# Shaping a nanobody against a bacterial Fic protein

The target is the bacterial cell filamentation protein Fic.

Target sequence: MNKKEIVVFKDNDFEINVNLDLGEETVWLTQREISTLFENSQSTISEHIVNIFKEGELDEISNIGKTDIANSDKPVKVYNLDVIISVGYRVKSKRGVLFRKWVNSILK

Starting nanobody, 117 residues long: QVQLQESGGGLVEAGGSLRLSCLGSGLISSFNIMGWFRQAPGKEREFVASIFIDNGRTNYADSVKGRFTISRDNAKNTVYLQMSSLKPEDTAVYYCAGRRGDSNLVWGQGTQVTVSS

This is the structural model for those sequences.
Amino acid sequence: MNKKEIVVFKDNDFEINVNLDLGEETVWLTQREISTLFENSQSTISEHIVNIFKEGELDEISNIGKTDIANSDKPVKVYNLDVIISVGYRVKSKRGVLFRKWVNSILK
Amino acid sequence: QVQLQESGGGLVEAGGSLRLSCLGSGLISSFNIMGWFRQAPGKEREFVASIFIDNGRTNYADSVKGRFTISRDNAKNTVYLQMSSLKPEDTAVYYCAGRRGDSNLVWGQGTQVTVSS
Repeated sequence: MNKKEIVVFKDNDFEINVNLDLGEETVWLTQREISTLFENSQSTISEHIVNIFKEGELDEISNIGKTDIANSDKPVKVYNLDVIISVGYRVKSKRGVLFRKWVNSILK
Repeated sequence: QVQLQESGGGLVEAGGSLRLSCLGSGLISSFNIMGWFRQAPGKEREFVASIFIDNGRTNYADSVKGRFTISRDNAKNTVYLQMSSLKPEDTAVYYCAGRRGDSNLVWGQGTQVTVSS
């Protein structure tokens, strides 16, 4: 049985709600949420995500899901921790390091 | 809950071909993506191929590109892995898997493929 809950990541004045997945021991974020997390445009984030899978760094079936979001009739793609961290490195975000450490601490 | 069952494994000589099937007990259209993984003795499970069920877009591990083809037949509720130009290194238990929404992966029980030199 999957267990999911919303937890809050904080970095100084920045906050973002994160979908924690205790069943798969990961987190899930939409492309827009990743864009917000790393303060990069959605187009930049999208290009990195495409390249992660095109280059074979990660596989899509293990790292991509879909979820319903408020005010949308269609489910949207969500990406797990491995994708989020790889994007963080590709955009050279210091917040990516903090986010990884935080996720590891709450999954313990 | 949809259950997945693999079939088509067996013993085949190097250079040969084999087709694996993955049958769902319920509609595979309920999955957003399905695929195949494999695990050789003493090694970690590795990704082989995947297919998005809605649009048919595929992705392959570099080690199988050009030799393996994943496909789906929604009418038969089945995903296939056509393997050709098989090598001894392809010897493994092959597992079918699928993801519905953001749920955990659903796994089949596995089918053995053995490639003799």

The site on the target combines a helix carrying Glu60, Ile61 and Ser62, strands carrying Trp28, Ile64 and Lys66, and loops carrying Lys4 and Glu24. The nanobody meets it with its three binding loops, CDR1 to CDR3, and part of its framework. Numbering runs sequentially along each chain and follows no antibody scheme.

All structures and binding effects here are computed, with no experimental measurement behind them. Each mutant carries one or two swaps in the binder and is compared with the parent, the best design so far.

## CDR3 and its base

How does Ala97 to Pro change binding? It is predicted to erode it. Alanine only grazes the target's Ile61, while proline rests against it. That closer contact does not explain the loss, though proline may strain the base of the loop.

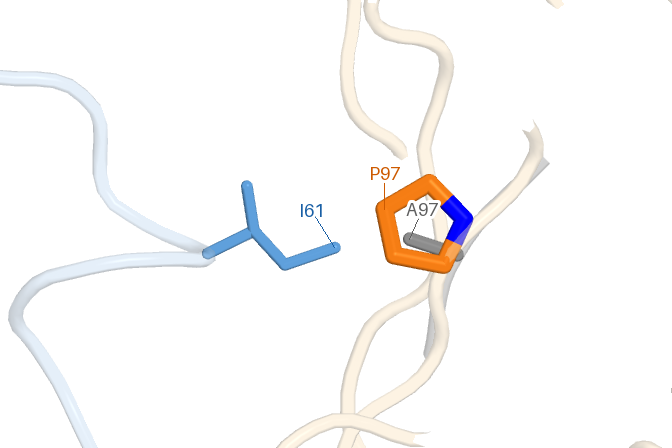
Ala97 to Pro beside the target's Ile61, with the old side chain gray, the new one orange and target residues blue. Here and below, any dashes link polar atoms that lie close in one sampled model; the discussion ignores those that don't recur across predictions.

What happens when the binder carries Arg99 to Tyr and Leu105 to Gln? Predicted binding deteriorates sharply. In the parent, Arg99 forms a salt bridge with the target's Glu24, lies against its Trp28 and hydrogen-bonds to the backbone of its Ile61 and Ser62. Leu105 touches target Ile61 and makes a backbone hydrogen bond to target Glu24. The mutant cannot be placed reliably, and either swap could be responsible.

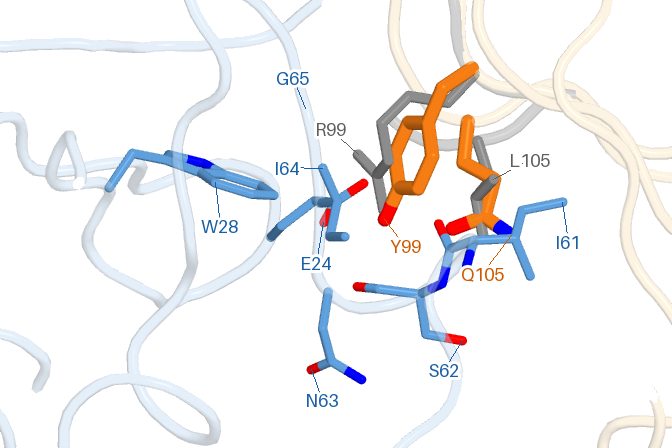
Arg99 to Tyr and Leu105 to Gln, overlaid on the parent's pose near target Glu24, Trp28 and Ile61.

If you tried Arg99 to Ser alone, what would you anticipate? A large predicted decline, with no dependable binding position. Serine is short and uncharged, so it presumably cannot span the target's Glu24, Trp28 and helix backbone as arginine does.

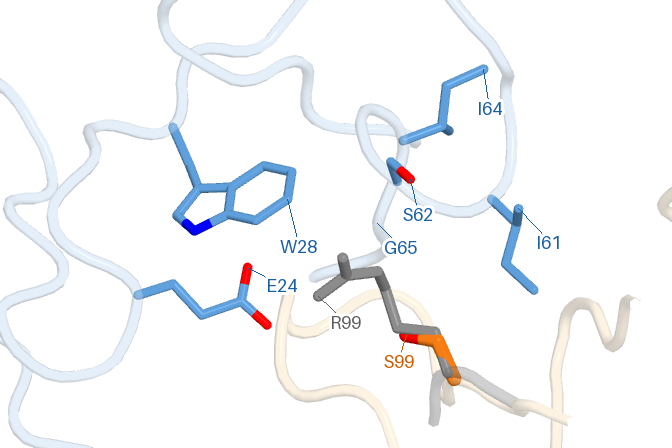
Arg99 to Ser, overlaid on the parent's pose near target Glu24, Trp28, Ile61 and Ser62.

How does Asn104 to Pro change binding? It boosts predicted binding, and this mutant becomes the parent. Proline stays against the target's Glu24 but gives up asparagine's hydrogen bond to target Asn2, and the binder's Leu105 loses its backbone bond to Glu24. These losses do not explain the gain; proline may stiffen the loop helpfully in this setting.

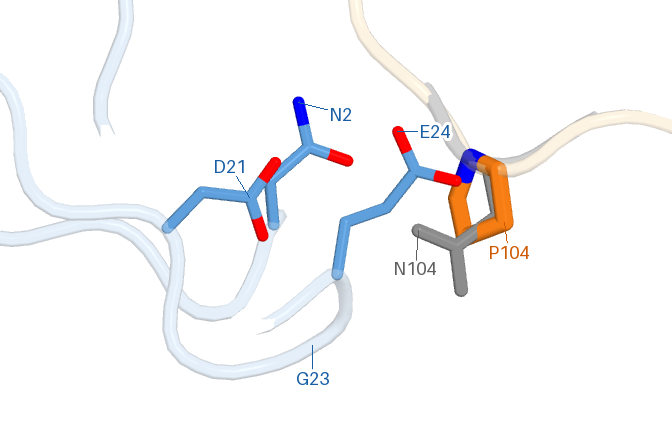
Asn104 to Pro beside target Asn2, Asp21, Gly23 and Glu24.

## The loops facing the helix and strands

What happens to binding with Ile33 to Glu in CDR1 and Arg57 to Lys in CDR2? It is expected to deteriorate greatly, and the mutant's placement is uncertain. In the parent, Ile33 sits against the target's Glu60 and Ile61, while Arg57 forms a salt bridge with that glutamate and lies near target Lys77. A new acid beside Glu60 could be repelled, but the swaps are not tested separately.

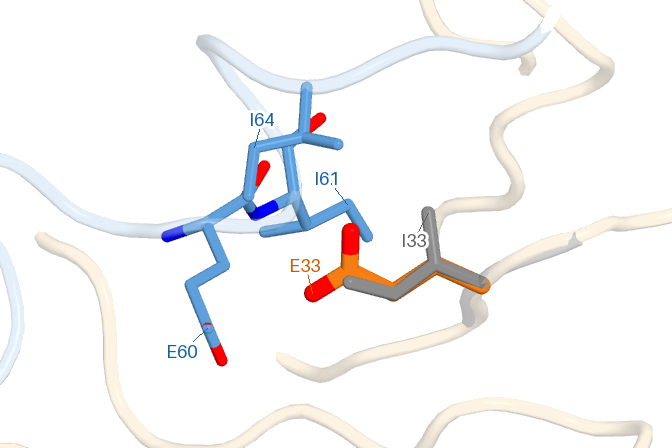
Ile33 to Glu, overlaid on the parent's pose near target Glu60, Ile61 and Ile64.

What would you anticipate from Gly101 to Trp in CDR3? A steep decline in computed binding. Glycine shares a backbone hydrogen bond with the target's Lys66, whereas tryptophan leans on target Pro75 instead. The binder's Asp102 gains contacts with target Lys4 and Thr67, but its Asp54 loses a salt bridge to Lys66 and its Arg99 loses the bond to target Ser62. The bulky ring seems to shift the loop.

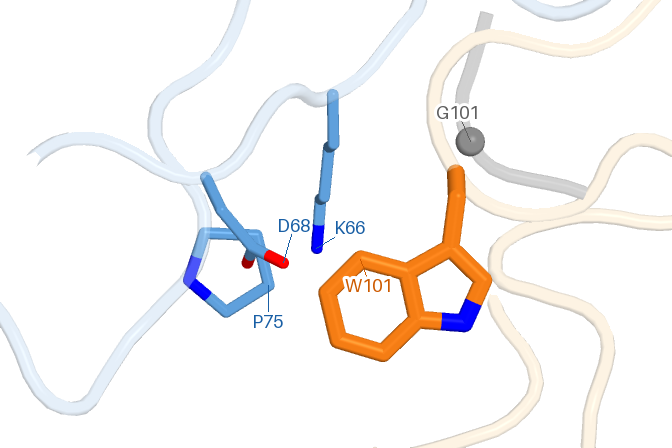
Gly101 to Trp beside target Lys66, Asp68 and Pro75.

Briefly, how do Arg99 to Tyr and Asp102 to Arg change binding? They erode it severely in the prediction, leaving no trustworthy placement. The parent's Asp102 touches the target's Trp28, bonds to its Lys66 backbone and forms a salt bridge with its Lys4. Arginine here might repel Lys4, although losing the Arg99 network could be enough by itself.

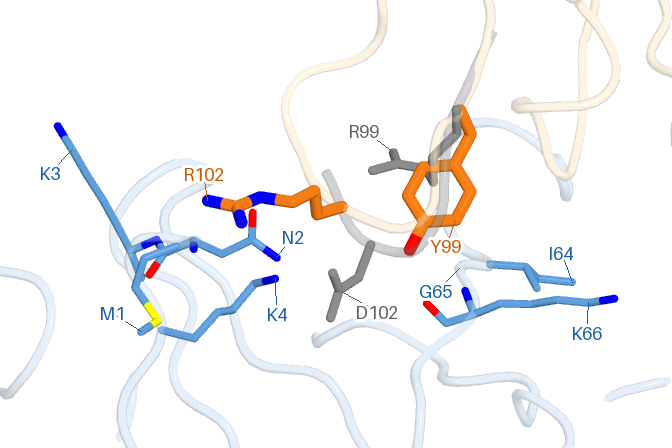
Arg99 to Tyr and Asp102 to Arg, overlaid on the parent's pose near target Lys4, Ile64 and Lys66.

What happens when CDR2 carries Phe52 to Trp? Predicted binding improves, and the swap joins Pro104 in the parent. Phenylalanine lies against the target's Glu60 and Lys77. Tryptophan keeps both contacts, reaches target Ile64 and Lys66, and hydrogen-bonds to Glu60. Its larger ring, with an NH donor, appears to suit a surface that mixes carbon chains with an acid.

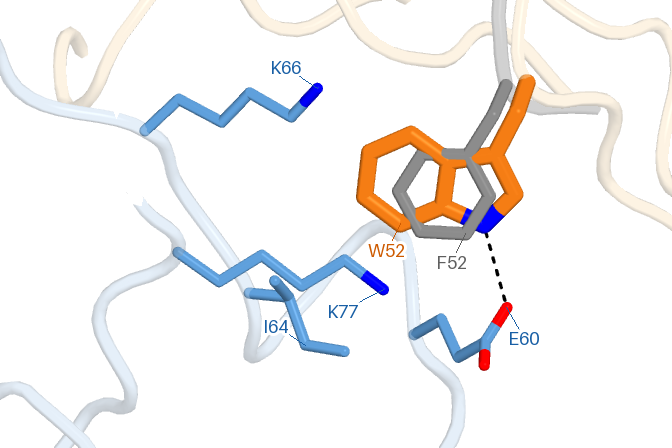
Phe52 to Trp among target Glu60, Ile64, Lys66 and Lys77.

## The middle of CDR3

If you tried Arg99 to His with Gly101 to Arg, what would you expect? A large predicted decline, with no convincing bound arrangement. Histidine probably lacks the reach and steady charge to pair with the target's Glu24, and arginine at 101 may disturb the backbone bond to target Lys66. Their shares of the loss are unknown.

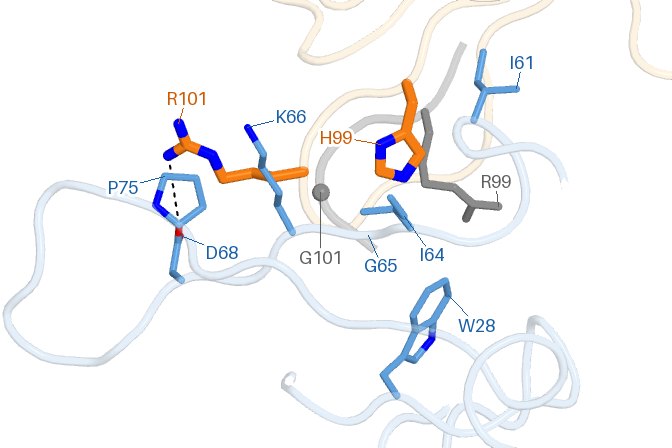
Arg99 to His and Gly101 to Arg near target Trp28, Ile61, Lys66 and Pro75.

How do Gly101 to Asp and Asp102 to Trp change binding? They boost modelled binding, and both pass into the parent. Each position keeps its backbone bond to the target's Lys66, so glycine is not essential at 101. Trp102 gives up the salt bridge to target Lys4 but bonds to it through the backbone, and extends its contact from target Lys4 and Trp28 to Asn19, Thr67 and Val78. This broader coverage plausibly helps, though the gain belongs to the pair.

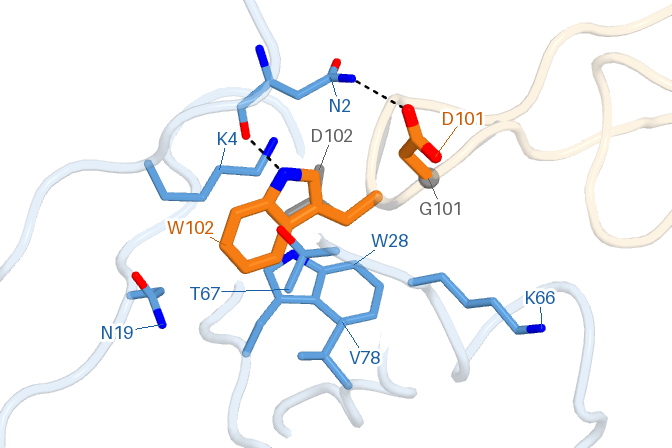
Gly101 to Asp and Asp102 to Trp among target Lys4, Asn19, Trp28, Lys66, Thr67 and Val78.

What happens to binding with Arg100 to Met? It is predicted to stay level. Neither side chain holds a lasting contact with the target, which likely explains the indifference. The parent keeps arginine.

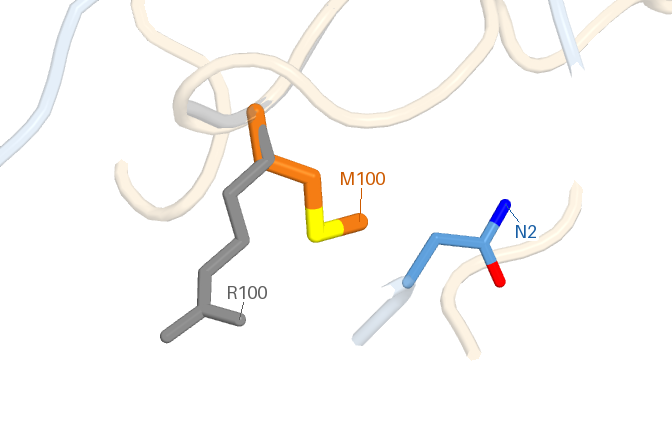
Arg100 to Met near target Asn2.

## CDR3 around the target's Ile61 and Glu24

What would you anticipate from Leu105 to Val? Essentially no predicted change, so leucine stays. Both hydrophobic side chains touch the target's Ile61. In the binder's framework, Phe37 gains contact with target Asp59 while Phe47 loses contact with Ile61, apparently an even trade.

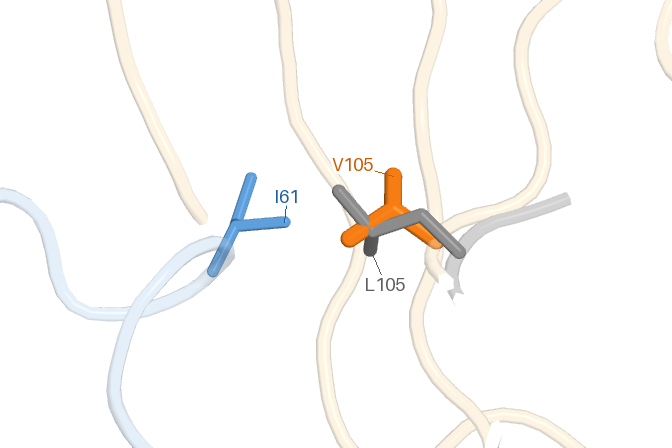
Leu105 to Val beside target Ile61.

How does Arg99 to Ser change binding now that the parent has Trp52 and Trp102? It erodes predicted binding drastically. Serine merely brushes the target's Ile64, arginine's contacts vanish, and the binder's Asp101 loses its backbone bond to target Lys66. This suggests that Arg99 also holds the neighbouring loop in place.

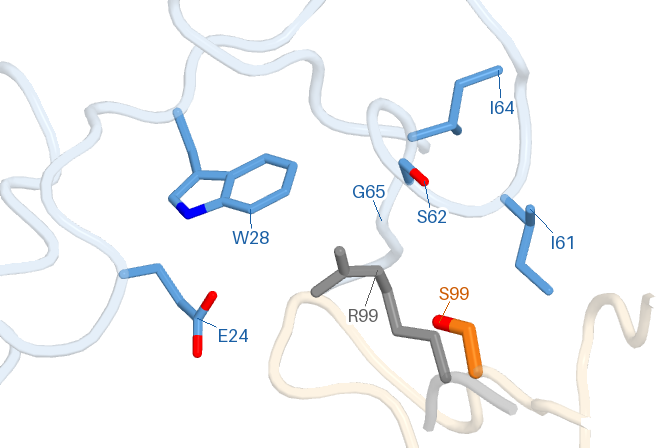
Arg99 to Ser near target Glu24, Trp28, Ile61, Ser62 and Ile64.

What happens with Pro104 to Asn, which restores the starting residue? Computed binding stays about level, and proline remains in the parent. Both residues rest on the target's Glu24, and the binder's Leu105 regains its backbone bond to it. Proline's earlier advantage may depend on the surrounding sequence.

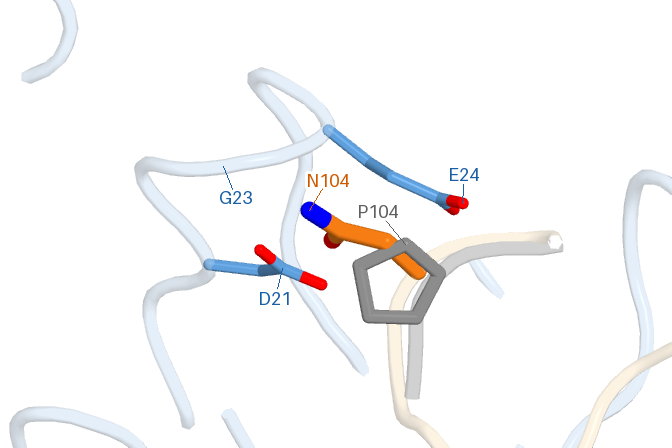
Pro104 to Asn beside target Asp21, Gly23 and Glu24.

## Around the target's Glu60 and Lys66

If you tried Asn59 to Lys in CDR2, what would you expect? Essentially no change in predicted binding, so the swap is not kept. Asparagine scarcely reaches the target's Glu60, while lysine forms a salt bridge with it. The bridge may add little because the binder's Arg57 and Trp52 already engage that acid.

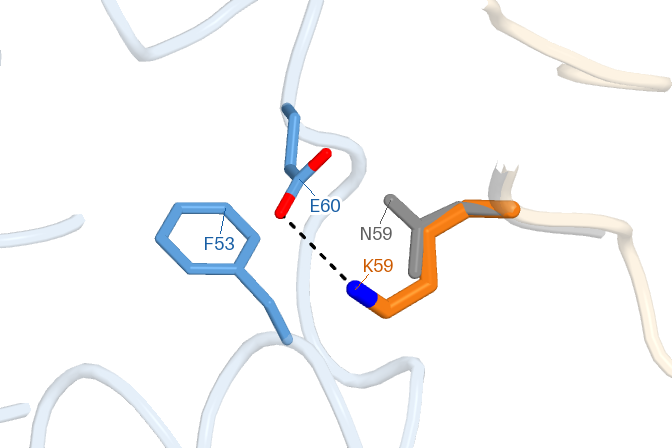
Asn59 to Lys near target Phe53 and Glu60.

In short, how do Asn32 to Gln in CDR1 and Trp102 to Val change binding? They are predicted to erode it. Gln32 keeps asparagine's contact with the target's Lys66 and adds a bond to the backbone of target Ile64. Valine still touches target Lys4 and Trp28 but loses Asn19, Thr67, Val78 and the hydrogen bond to Lys4. The binder's Asp101 also trades its backbone bond with Lys66 for simple contact. Reduced coverage at 102 is a plausible cause, but neither swap is isolated.

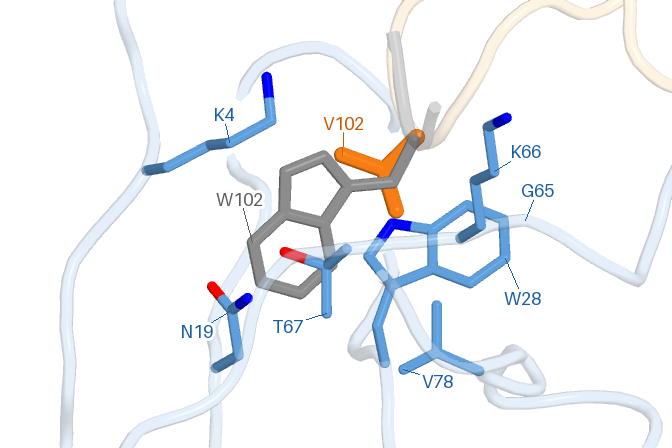
Trp102 to Val among target Lys4, Asn19, Trp28, Thr67 and Val78.

## What the site asks of a binder

The best design carries Phe52 to Trp, Gly101 to Asp, Asp102 to Trp and Asn104 to Pro. It is predicted to bind far better than the start, with a confidently modelled interface.

Final sequence: QVQLQESGGGLVEAGGSLRLSCLGSGLISSFNIMGWFRQAPGKEREFVASIWIDNGRTNYADSVKGRFTISRDNAKNTVYLQMSSLKPEDTAVYYCAGRRDWSPLVWGQGTQVTVSS

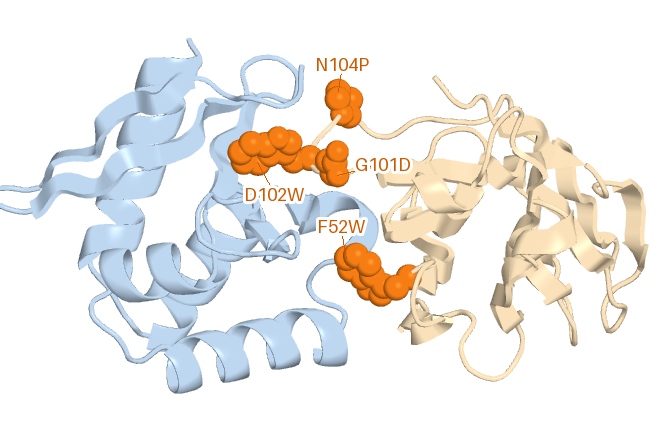
The whole final complex, with the target pale blue, the binder pale orange and side chains that differ from the start as orange spheres.

Above all, the predictions favor arginine at binder position 99, linking the target's Glu24, Trp28 and helix backbone. Every mutant lacking it fares far worse. They also favor tryptophan at 52, beside target Glu60, and the pairing of Asp101 with Trp102, which keeps the backbone bonds to target Lys66 while spreading a large ring over the strands.

The binder's hydrophobic Ile33, Phe37, Phe47 and Leu105 surround target Ile61, with valine serving about equally at 105. There is also latitude for lysine at 59, methionine at 100 and, in the final setting, asparagine at 104.

The predictions argue against proline at 97 and tryptophan at 101. Less certainly, since the evidence comes from paired swaps, they also discourage an acid at 33 and a small side chain in place of Trp102.